# Side-chain swaps in a nanobody designed against toxin CcdB

The target was toxin CcdB from Alphaproteobacteria, a member of a family known for poisoning DNA gyrase. The site comprised a largely hydrophobic patch of strands, the surrounding loops and one helical aspartate.

Target sequence: MARFDVYRLAGRGEARFVLDVQADLLDALGTRVVVPLLPQGTAPKPAKRLNPVFMVDDCPFVMITQFMAAVPDRDLKKIIASLSLCQDEITQALDLLLTGF

Starting nanobody (VHH): EVQLVESGGGLVQAGGSLRLFCAASGFTGRLLFMSWLRQAPGKRREWVALIYSSGTLQYADSVKDRFTISRDNAKNTVSLQMNSLKPEDTAIYFCARFEAIYSGGSVSWFLYWGQGTQVTVSS

In silico complex, binder last:
């Protein structure tokens, strides 16, 4: 369980991927802050910087930064990818949402 | 028992109009947005139009000023008015719903779509 890991959440429907955006230093809180990833063909038009697009399982997914939420650690079971190499784009999206910069 | 049902598709001459409808039933999550998608033969599915729960609208550049999405909350339907249709608008059109379910101190996000309705625009 690490920042920038991508998980599949249990449930019905499609687009069940979430991106862990919580700092690794804060790994003992019992919860992680996550954002949903939606397939580019079904997601809203990405806003520049706010909604970057990443490849997951060879398909483009949009980071829907504004829909962030906290989930219990126990819900984050199967890592399917890591977006650690995209940390600059992810951090810029979070900074824009939370600070305006 | 969640269900999205599209209707209103058909064959139309270029320059004509069609109105698609999407009826939603059985959903218990918090609506985030409803959208119309389309997929032409041999092409990737593409986003066409979207209405957020707030009422804010978005359109793909290829349909802007020709298509209008609207929502009827009383009938739990979303519609797509398609004017000035072109042969390149030929596709299966799908209604989609994105929602959040909050339960047990957690959240899950779900994207659903229906079976689609065929729109064919002849030249």
């Amino acid at each position: 369980m690490a920042r920038f890991d991508v998980y599949r959440l249990a449930g019905r429907g499609e687009a069940r991927f979430v991106l862990d955006v919580q700092a690794d230093l804060l790994d003992a809180l019992g919860t992680r802050v996550v954002v949903p990833l939606l397939p580019q063909g079904t997601a809203p038009k990405p806003a520049k910087r706010l909604n970057p697009v990443f490849m997951v399982d060879d398909c483009p997914f949009v980071m829907i930064t504004q829909f962030m939420a906290a989930v219990p650690d126990r819900d984050l079971k199967k890592i399917i990818a890591s977006l650690s190499l995209c940390q600059d784009e992810i951090t810029q999206a979070l900074d824009l949402l939370l600070t305006g910069f | 028992e969640v269900q999205l049902v599209e209707s209103g598709g058909g064959l139309v001459q270029a320059g004509g109009s069609l109105r698609l409808f999407c009826a939603a039933s059985g959903f218990t999550g918090r609506l985030l947005f409803m959208s119309w998608l389309r997929q032409a033969p041999g092409k990737r599915r593409e986003w066409v139009a979207l209405i957020y729960s707030s009422g804010t609208l978005q359109y793909a550049d290829s349909v802007k000023d020709r298509f209008t999405i609207s929502r009827d909350n009383a009938k739990n339907t979303v519609s797509l008015q398609m004017n000035s249709l072109k042969p390149e608008d030929t596709a299966i059109y799908f209604c989609a719903r994105f929602e959040a379910i909050y339960s047990g101190g957690s959240v899950s996000w779900f994207l659903y779509w229906g079976q689609g309705t065929q729109v064919t625009v002849s030249s």

All structures and effects were computed, and none was confirmed by experiment. Numbering is sequential along each chain and follows no antibody scheme. Target residues are marked as such, and all others belong to the nanobody.

## Round 1: F110->H

F110 in CDR3, which lay against target loop residues G11 and R12, was swapped for histidine. The swap was predicted to strengthen binding and entered the running best. H110 still touched target G11 and formed a hydrogen bond to the backbone of target R12. A polar ring may suit this exposed backbone better than a purely hydrophobic one.

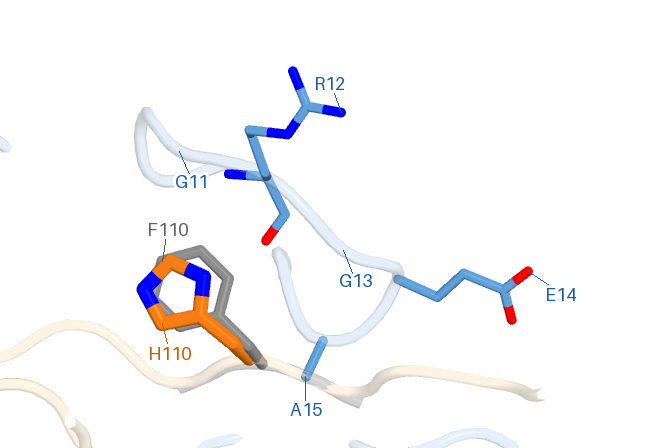
F110->H near target G11, R12 and E14, with the old side chain gray, the new one orange and target residues blue. Dashes in these pictures mark polar contacts in a single prediction; a bond that most other predictions lack is treated as absent in the text.

## Round 2: F33->Y

Tyrosine replaced F33 in CDR1, which contacted target L38, P44 and F67. Predicted binding was essentially unchanged, and the running best kept F33. Y33 held target P44 and F67 but lost target L38, and its hydroxyl found no evident partner.

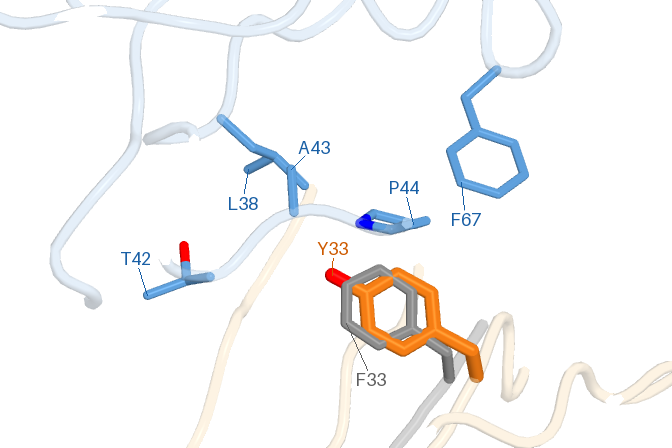
F33->Y beside target L38, P44 and F67.

## Round 3: F33->Y, Q58->E, V107->P, H110->D

F33->Y returned with three other swaps. Q58 in CDR2 had hydrogen-bonded to the backbone of target K45, V107 in CDR3 had touched target A69, and H110 had engaged target G11 and R12. The predicted effect was negative, and the set was dropped.

E58 only grazed target P44, P107 moved to target V71, and D110 bonded to the backbone of target G13. Y52 lost target P44, while W109 lost target L9 but bonded to the backbone of target F67. The cost could not be assigned to one swap.

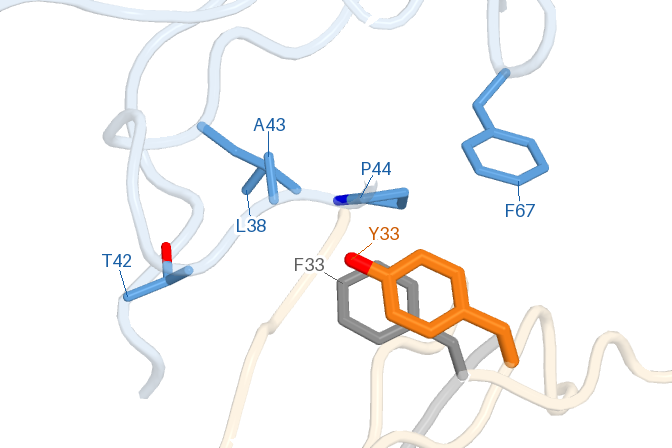
The F33->Y swap of this set, with target L38, P44 and F67.

## Round 4: F98->V

F98 in CDR3, resting on target L38 and F67, became valine. This was predicted to be severely damaging and was discarded. The nanobody could no longer be placed reliably on the target, so there were no contacts to interpret. Valine was probably too short to span the two hydrophobic side chains.

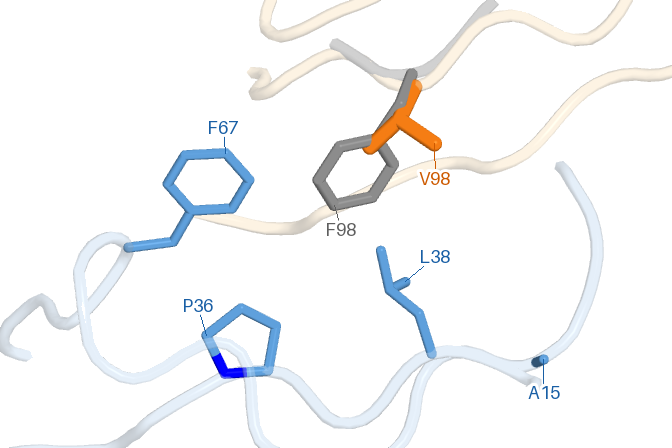
F98->V among target A15, P36, L38 and F67.

## Round 5: L50->Y

L50 in CDR2 sat against target P44 and was changed to tyrosine. The variant was expected to be a weaker binder, so leucine stayed. Y50 gained hydrogen bonds to the backbone of target T42 and A43, but target K45 lost both its hydrogen bond with Q58 and its salt bridge with framework D61. The larger ring may have displaced neighbouring interactions worth more than those it added.

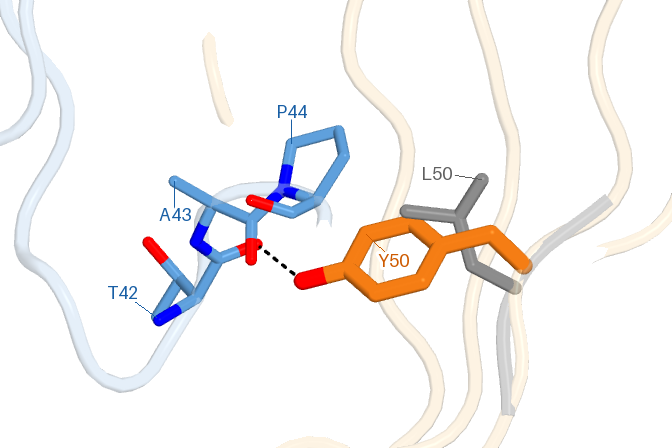
L50->Y next to target T42, A43 and P44.

## Round 6: V107->P

Proline replaced V107, the neighbour of target A69, this time alone. The swap was expected to hurt and was not kept. P107 touched target A69 and V71, but the adjacent S106 lost its hydrogen bond to target D75. Proline restricts the backbone and may have pulled the serine out of position.

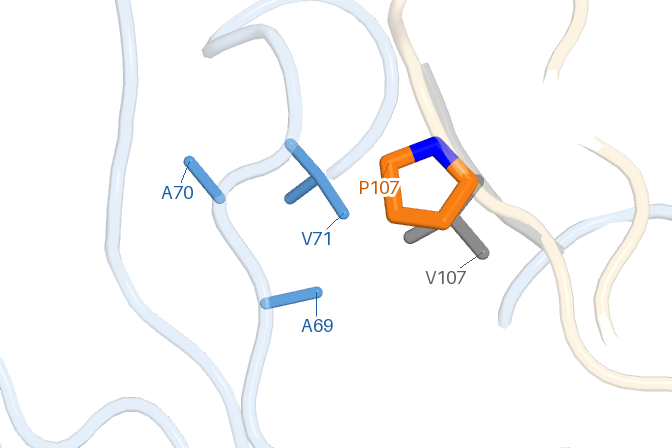
V107->P alongside target A69, A70 and V71.

## Round 7: L111->M

Methionine replaced L111 in CDR3, which contacted target E14, A15 and T42 and shared a backbone hydrogen bond with the first of these. The predicted effect was positive, and M111 joined H110 in the running best. It made only glancing contacts with target R12, G13, E14, L38 and T42, which did not explain the gain. A flexible, unbranched hydrophobic chain may simply have fitted more easily between the target loops.

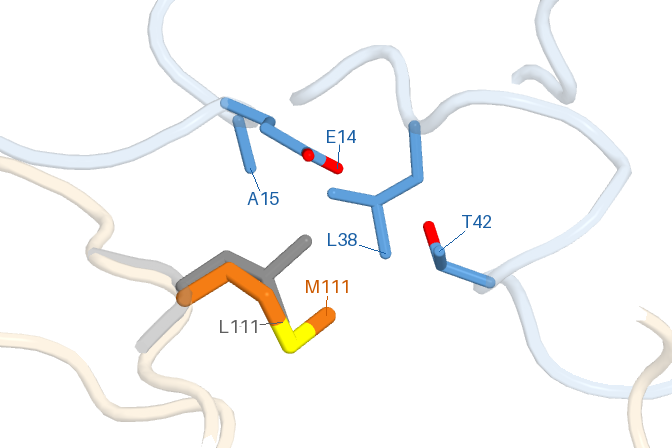
L111->M with target E14, A15, L38 and T42.

## Round 8: Q58->D

Q58, which leaned on target K45 and hydrogen-bonded to its backbone, became aspartate. This was predicted to weaken binding, and glutamine was retained. D58 scarcely reached target K45, and Y52 lost target P44. In this setting the shorter side chain apparently gave up the hydrogen bond without gaining a salt bridge.

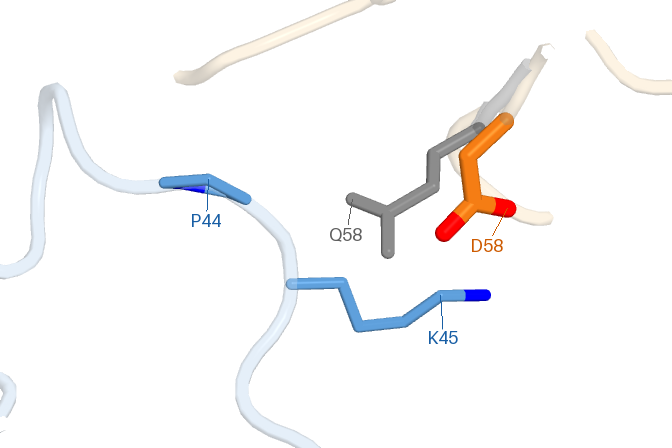
Q58->D near target P44 and K45.

## Round 9: F33->S, F98->V, S106->Y, V107->W

Two aromatic rings were removed and two introduced. F33 and F98 had shared target L38 and F67, S106 had met target P72 and D75, and V107 had lightly brushed the strand around target A70. The variant was expected to be a far weaker binder and was rejected. No dependable complex emerged. F98->V had produced a similar result alone and may have sufficed here.

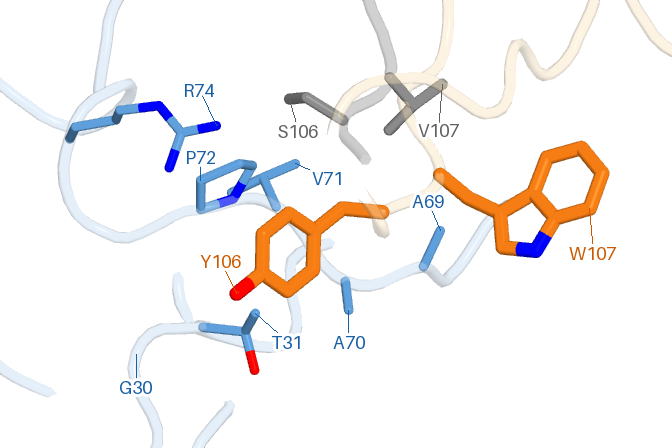
S106->Y and V107->W beside target A69, A70, V71 and P72.

## Round 10: F98->P

Proline took the place of F98, then in contact with target A15, L38 and F67. The predicted effect was strongly negative, and F98 remained. As with valine, the binding geometry was left uncertain. Both results suggested that a small hydrophobic residue could not stand in for the ring, and proline may also have distorted the base of CDR3.

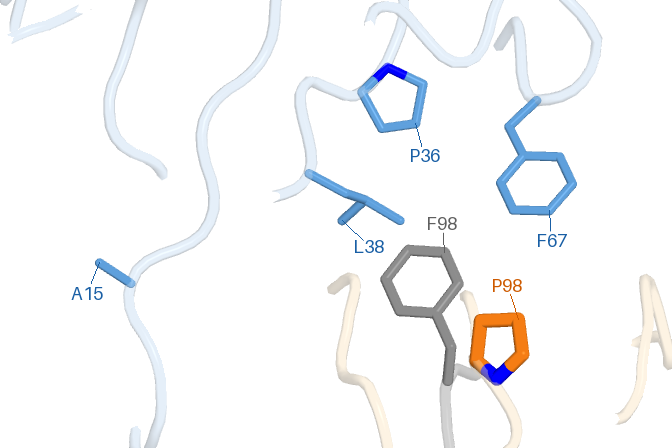
F98->P amid target A15, P36, L38 and F67.

## Round 11: L32->F, L50->V, Q58->D, W109->F

These swaps spanned all three CDRs. L32 had touched target F67, L50 target P44, and Q58 target K45, while W109 had covered target L9, V18, V34, P36 and A69. The combination was predicted to be advantageous, and all four swaps entered the running best.

F109 lay against target A15, V18 and P36 and made a backbone hydrogen bond with target R12. V50 kept target P44, D58 formed a salt bridge with target K45, and framework W47 gained target A43 and P44. F32 only skimmed target F67, which L31 now contacted. Since Q58->D alone had been unfavourable, the other swaps may have reseated the nanobody enough to allow its salt bridge, although none could be credited individually.

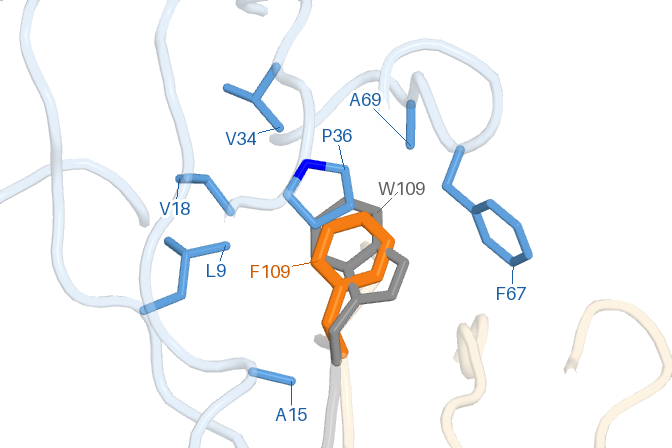
W109->F with target L9, A15, V18, V34 and P36.

## Round 12: F109->K

Lysine replaced F109 on the patch formed by target A15, V18 and P36. The swap was predicted to weaken binding greatly and was discarded. K109 lost those contacts and brought its positive charge close to target R12, whose backbone bonds with positions 109 and 111 disappeared. Charge repulsion and lost hydrophobic contact probably both contributed.

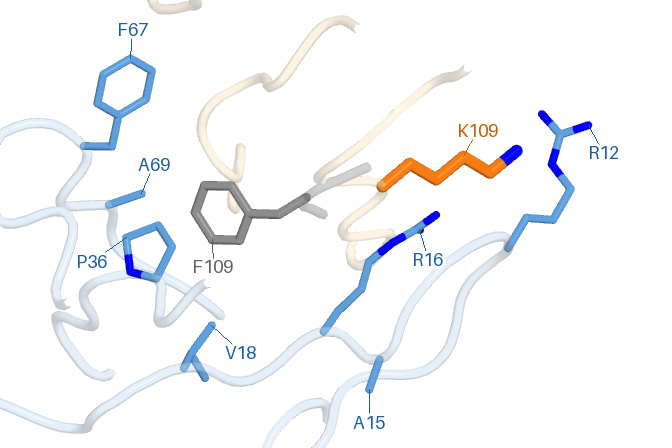
F109->K near target R12, A15, V18 and P36.

## Round 13: L31->M

L31 in CDR1, which rested against target F67, became methionine. The swap was predicted to be tolerated without benefit, leaving the running best unchanged. M31 made only slight contact with target F67, suggesting that a close fit here mattered little.

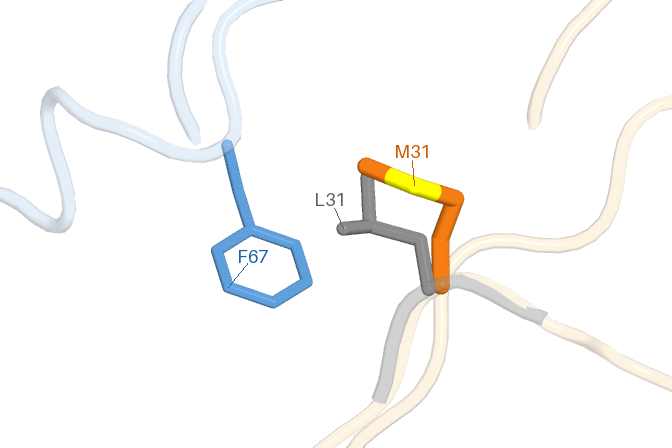
L31->M beside target F67.

## Round 14: M111->N

M111, which touched target T42 and paired its backbone with that of target R12, was changed to asparagine. This was expected to hurt badly, so methionine stayed. N111 kept the backbone bond and shifted to target L38, but F98 and F109 both lost target A15, and F109 lost its bond to target R12. A new salt bridge between framework R45 and target E14 did not compensate. The shorter, polar side chain may have unsettled the hydrophobic cluster around it.

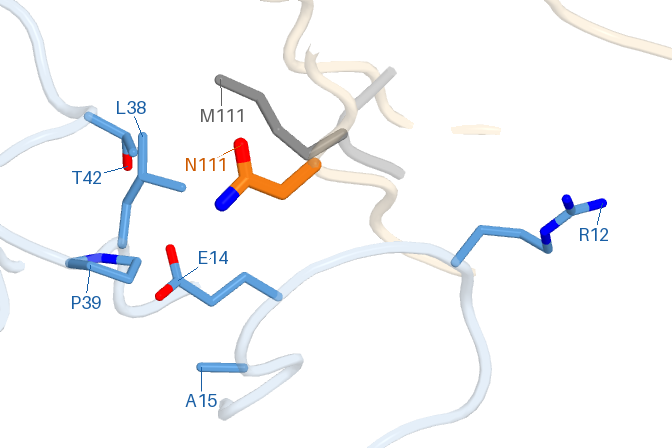
M111->N among target R12, E14, A15, L38 and T42.

## Round 15: V107->M

Methionine replaced V107, which adjoined target A69. The predicted effect was neutral, and valine was kept. M107 touched the same alanine, and polar contacts gained elsewhere, including one between R45 and target E14, brought no net advantage. This position seemed to accept extra length more readily than the rigidity of proline.

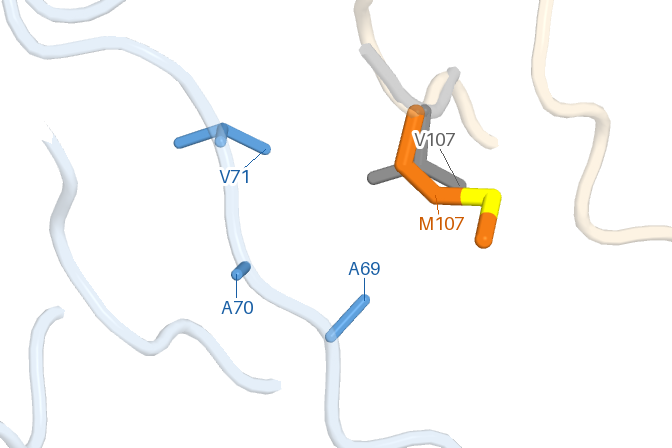
V107->M along target A69, A70 and V71.

## Round 16: L31->M, S106->V, F109->Q, M111->T

Before these swaps, L31 met target F67, S106 bonded to target D75, F109 covered target A15, V18 and P36, and M111 touched target T42. The set was predicted to be highly damaging and was dropped. The modelled complex was too uncertain for its contacts to be read. The polar residues at 109 and 111 were plausible causes, given rounds 12 and 14, but valine also removed the hydroxyl of S106.

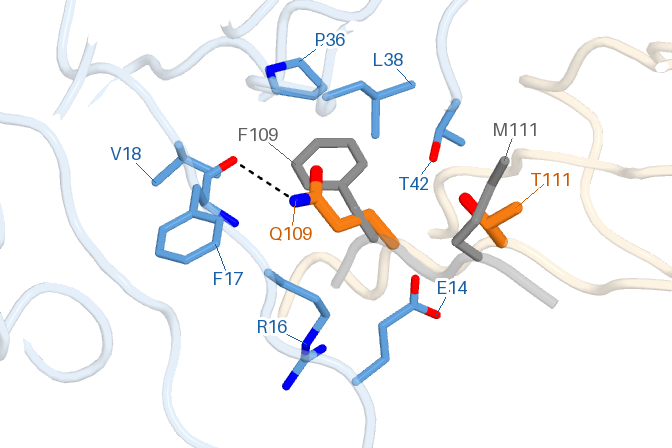
F109->Q and M111->T with target E14, V18, P36, L38 and T42.

## Round 17: F33->I

F33, which bridged target P44 and F67, became isoleucine. A much weaker binder was expected, and the swap was not adopted. I33 retained only target F67, while D58 and Y59 lost their polar links to target K45 and framework W113 lost contact with target E14. Because tyrosine had been tolerated earlier, the reach of an aromatic ring probably helped hold the target loop bearing P44 and K45.

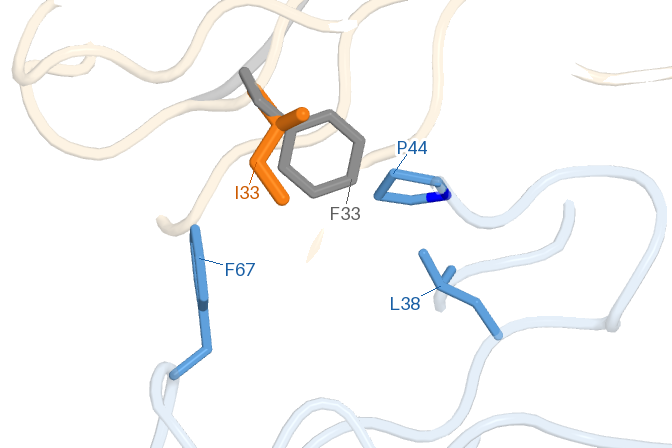
F33->I next to target L38, P44 and F67.

## Round 18: F33->W, Y52->I, F109->Y, Y112->Q

Four aromatic residues were exchanged. F33 had contacted target P44 and F67, Y52 in CDR2 had grazed target P44 and Q66, F109 had occupied the patch around target V18, and Y112 in CDR3 had flanked target R12. The predicted effect was strongly negative, and the running best stood.

W33 reached target I64 and Y109 added a hydrogen bond to the backbone of target F67. Q112 stayed against target R12, whereas I52 had no lasting partner. D58 and Y59 again lost their links to target K45. The larger rings may have shifted the interface, though no swap was isolated.

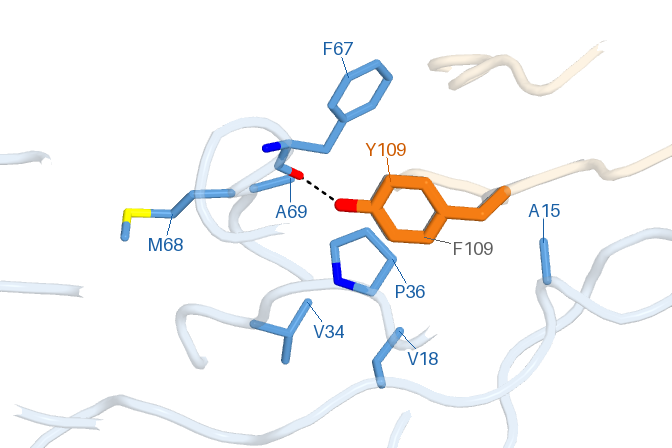
F109->Y among target A15, V18, P36 and F67.

## Round 19: L31->F, F33->W, Y52->E, V107->F

Three side chains were enlarged and one made acidic. L31 and F33 had shared target F67, Y52 had lain at the edge of target P44 and Q66, and V107 had touched target A69. Together the swaps were predicted to weaken binding, and none was kept. W33 added target L38 and I64, F31 only brushed target F67, E52 made no stable contact, and F107 stayed on target A69. These contacts did not clearly explain the loss.

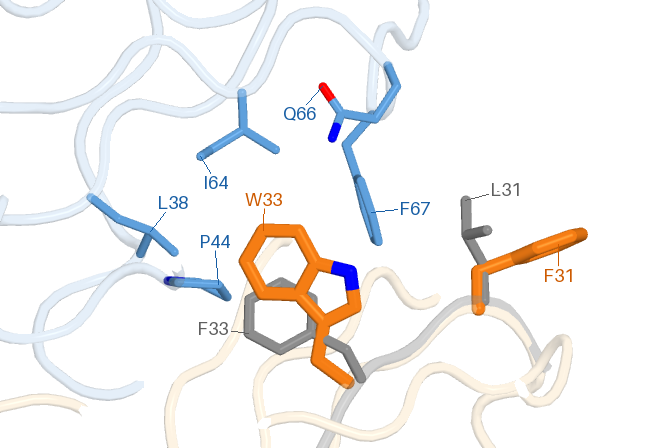
F33->W and L31->F near target L38, P44, I64 and F67.

## The final design

The best design overall came from round 11 and carried L32->F, L50->V, Q58->D, W109->F, F110->H and L111->M. It was expected to be a far stronger binder than the starting nanobody, and its interface was modelled with confidence.

Final sequence: EVQLVESGGGLVQAGGSLRLFCAASGFTGRLFFMSWLRQAPGKRREWVAVIYSSGTLDYADSVKDRFTISRDNAKNTVSLQMNSLKPEDTAIYFCARFEAIYSGGSVSFHMYWGQGTQVTVSS

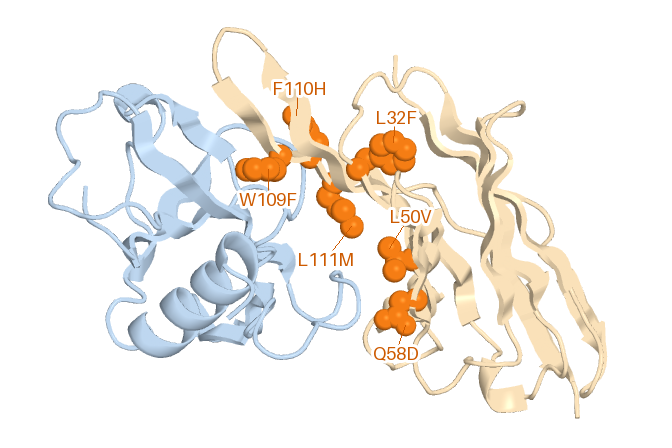
The final complex, with the target pale blue, the nanobody pale orange and side chains that differ from the start shown as orange spheres.

## What CcdB wants from a binder

The predictions favoured an interface built on three phenylalanines: F98 against target A15, P36, L38 and F67, F109 against target A15, V18 and P36, and F33 across target P44 and F67. Along the target loop around R12, they favoured a polar ring at 110 and a flexible hydrophobic chain at 111, with backbone hydrogen bonds from 109 and 111.

Polar contacts flanked this core. D58, D61 and the Y59 backbone held target K45, and S106 bonded to target D75. Losing these links often accompanied weaker predicted binding. Aspartate at 58 was favoured only as part of a set that included smaller residues at 50 and 109, while positions 31 and 107 accepted methionine without gain.

The predictions argued against replacing the rings at 33 and 98 with smaller aliphatic residues, and against lysine at 109, asparagine at 111, tyrosine at 50 and proline at 107. Added bulk or new hydrogen bonds were generally not favoured when they came at the expense of the contacts with target K45.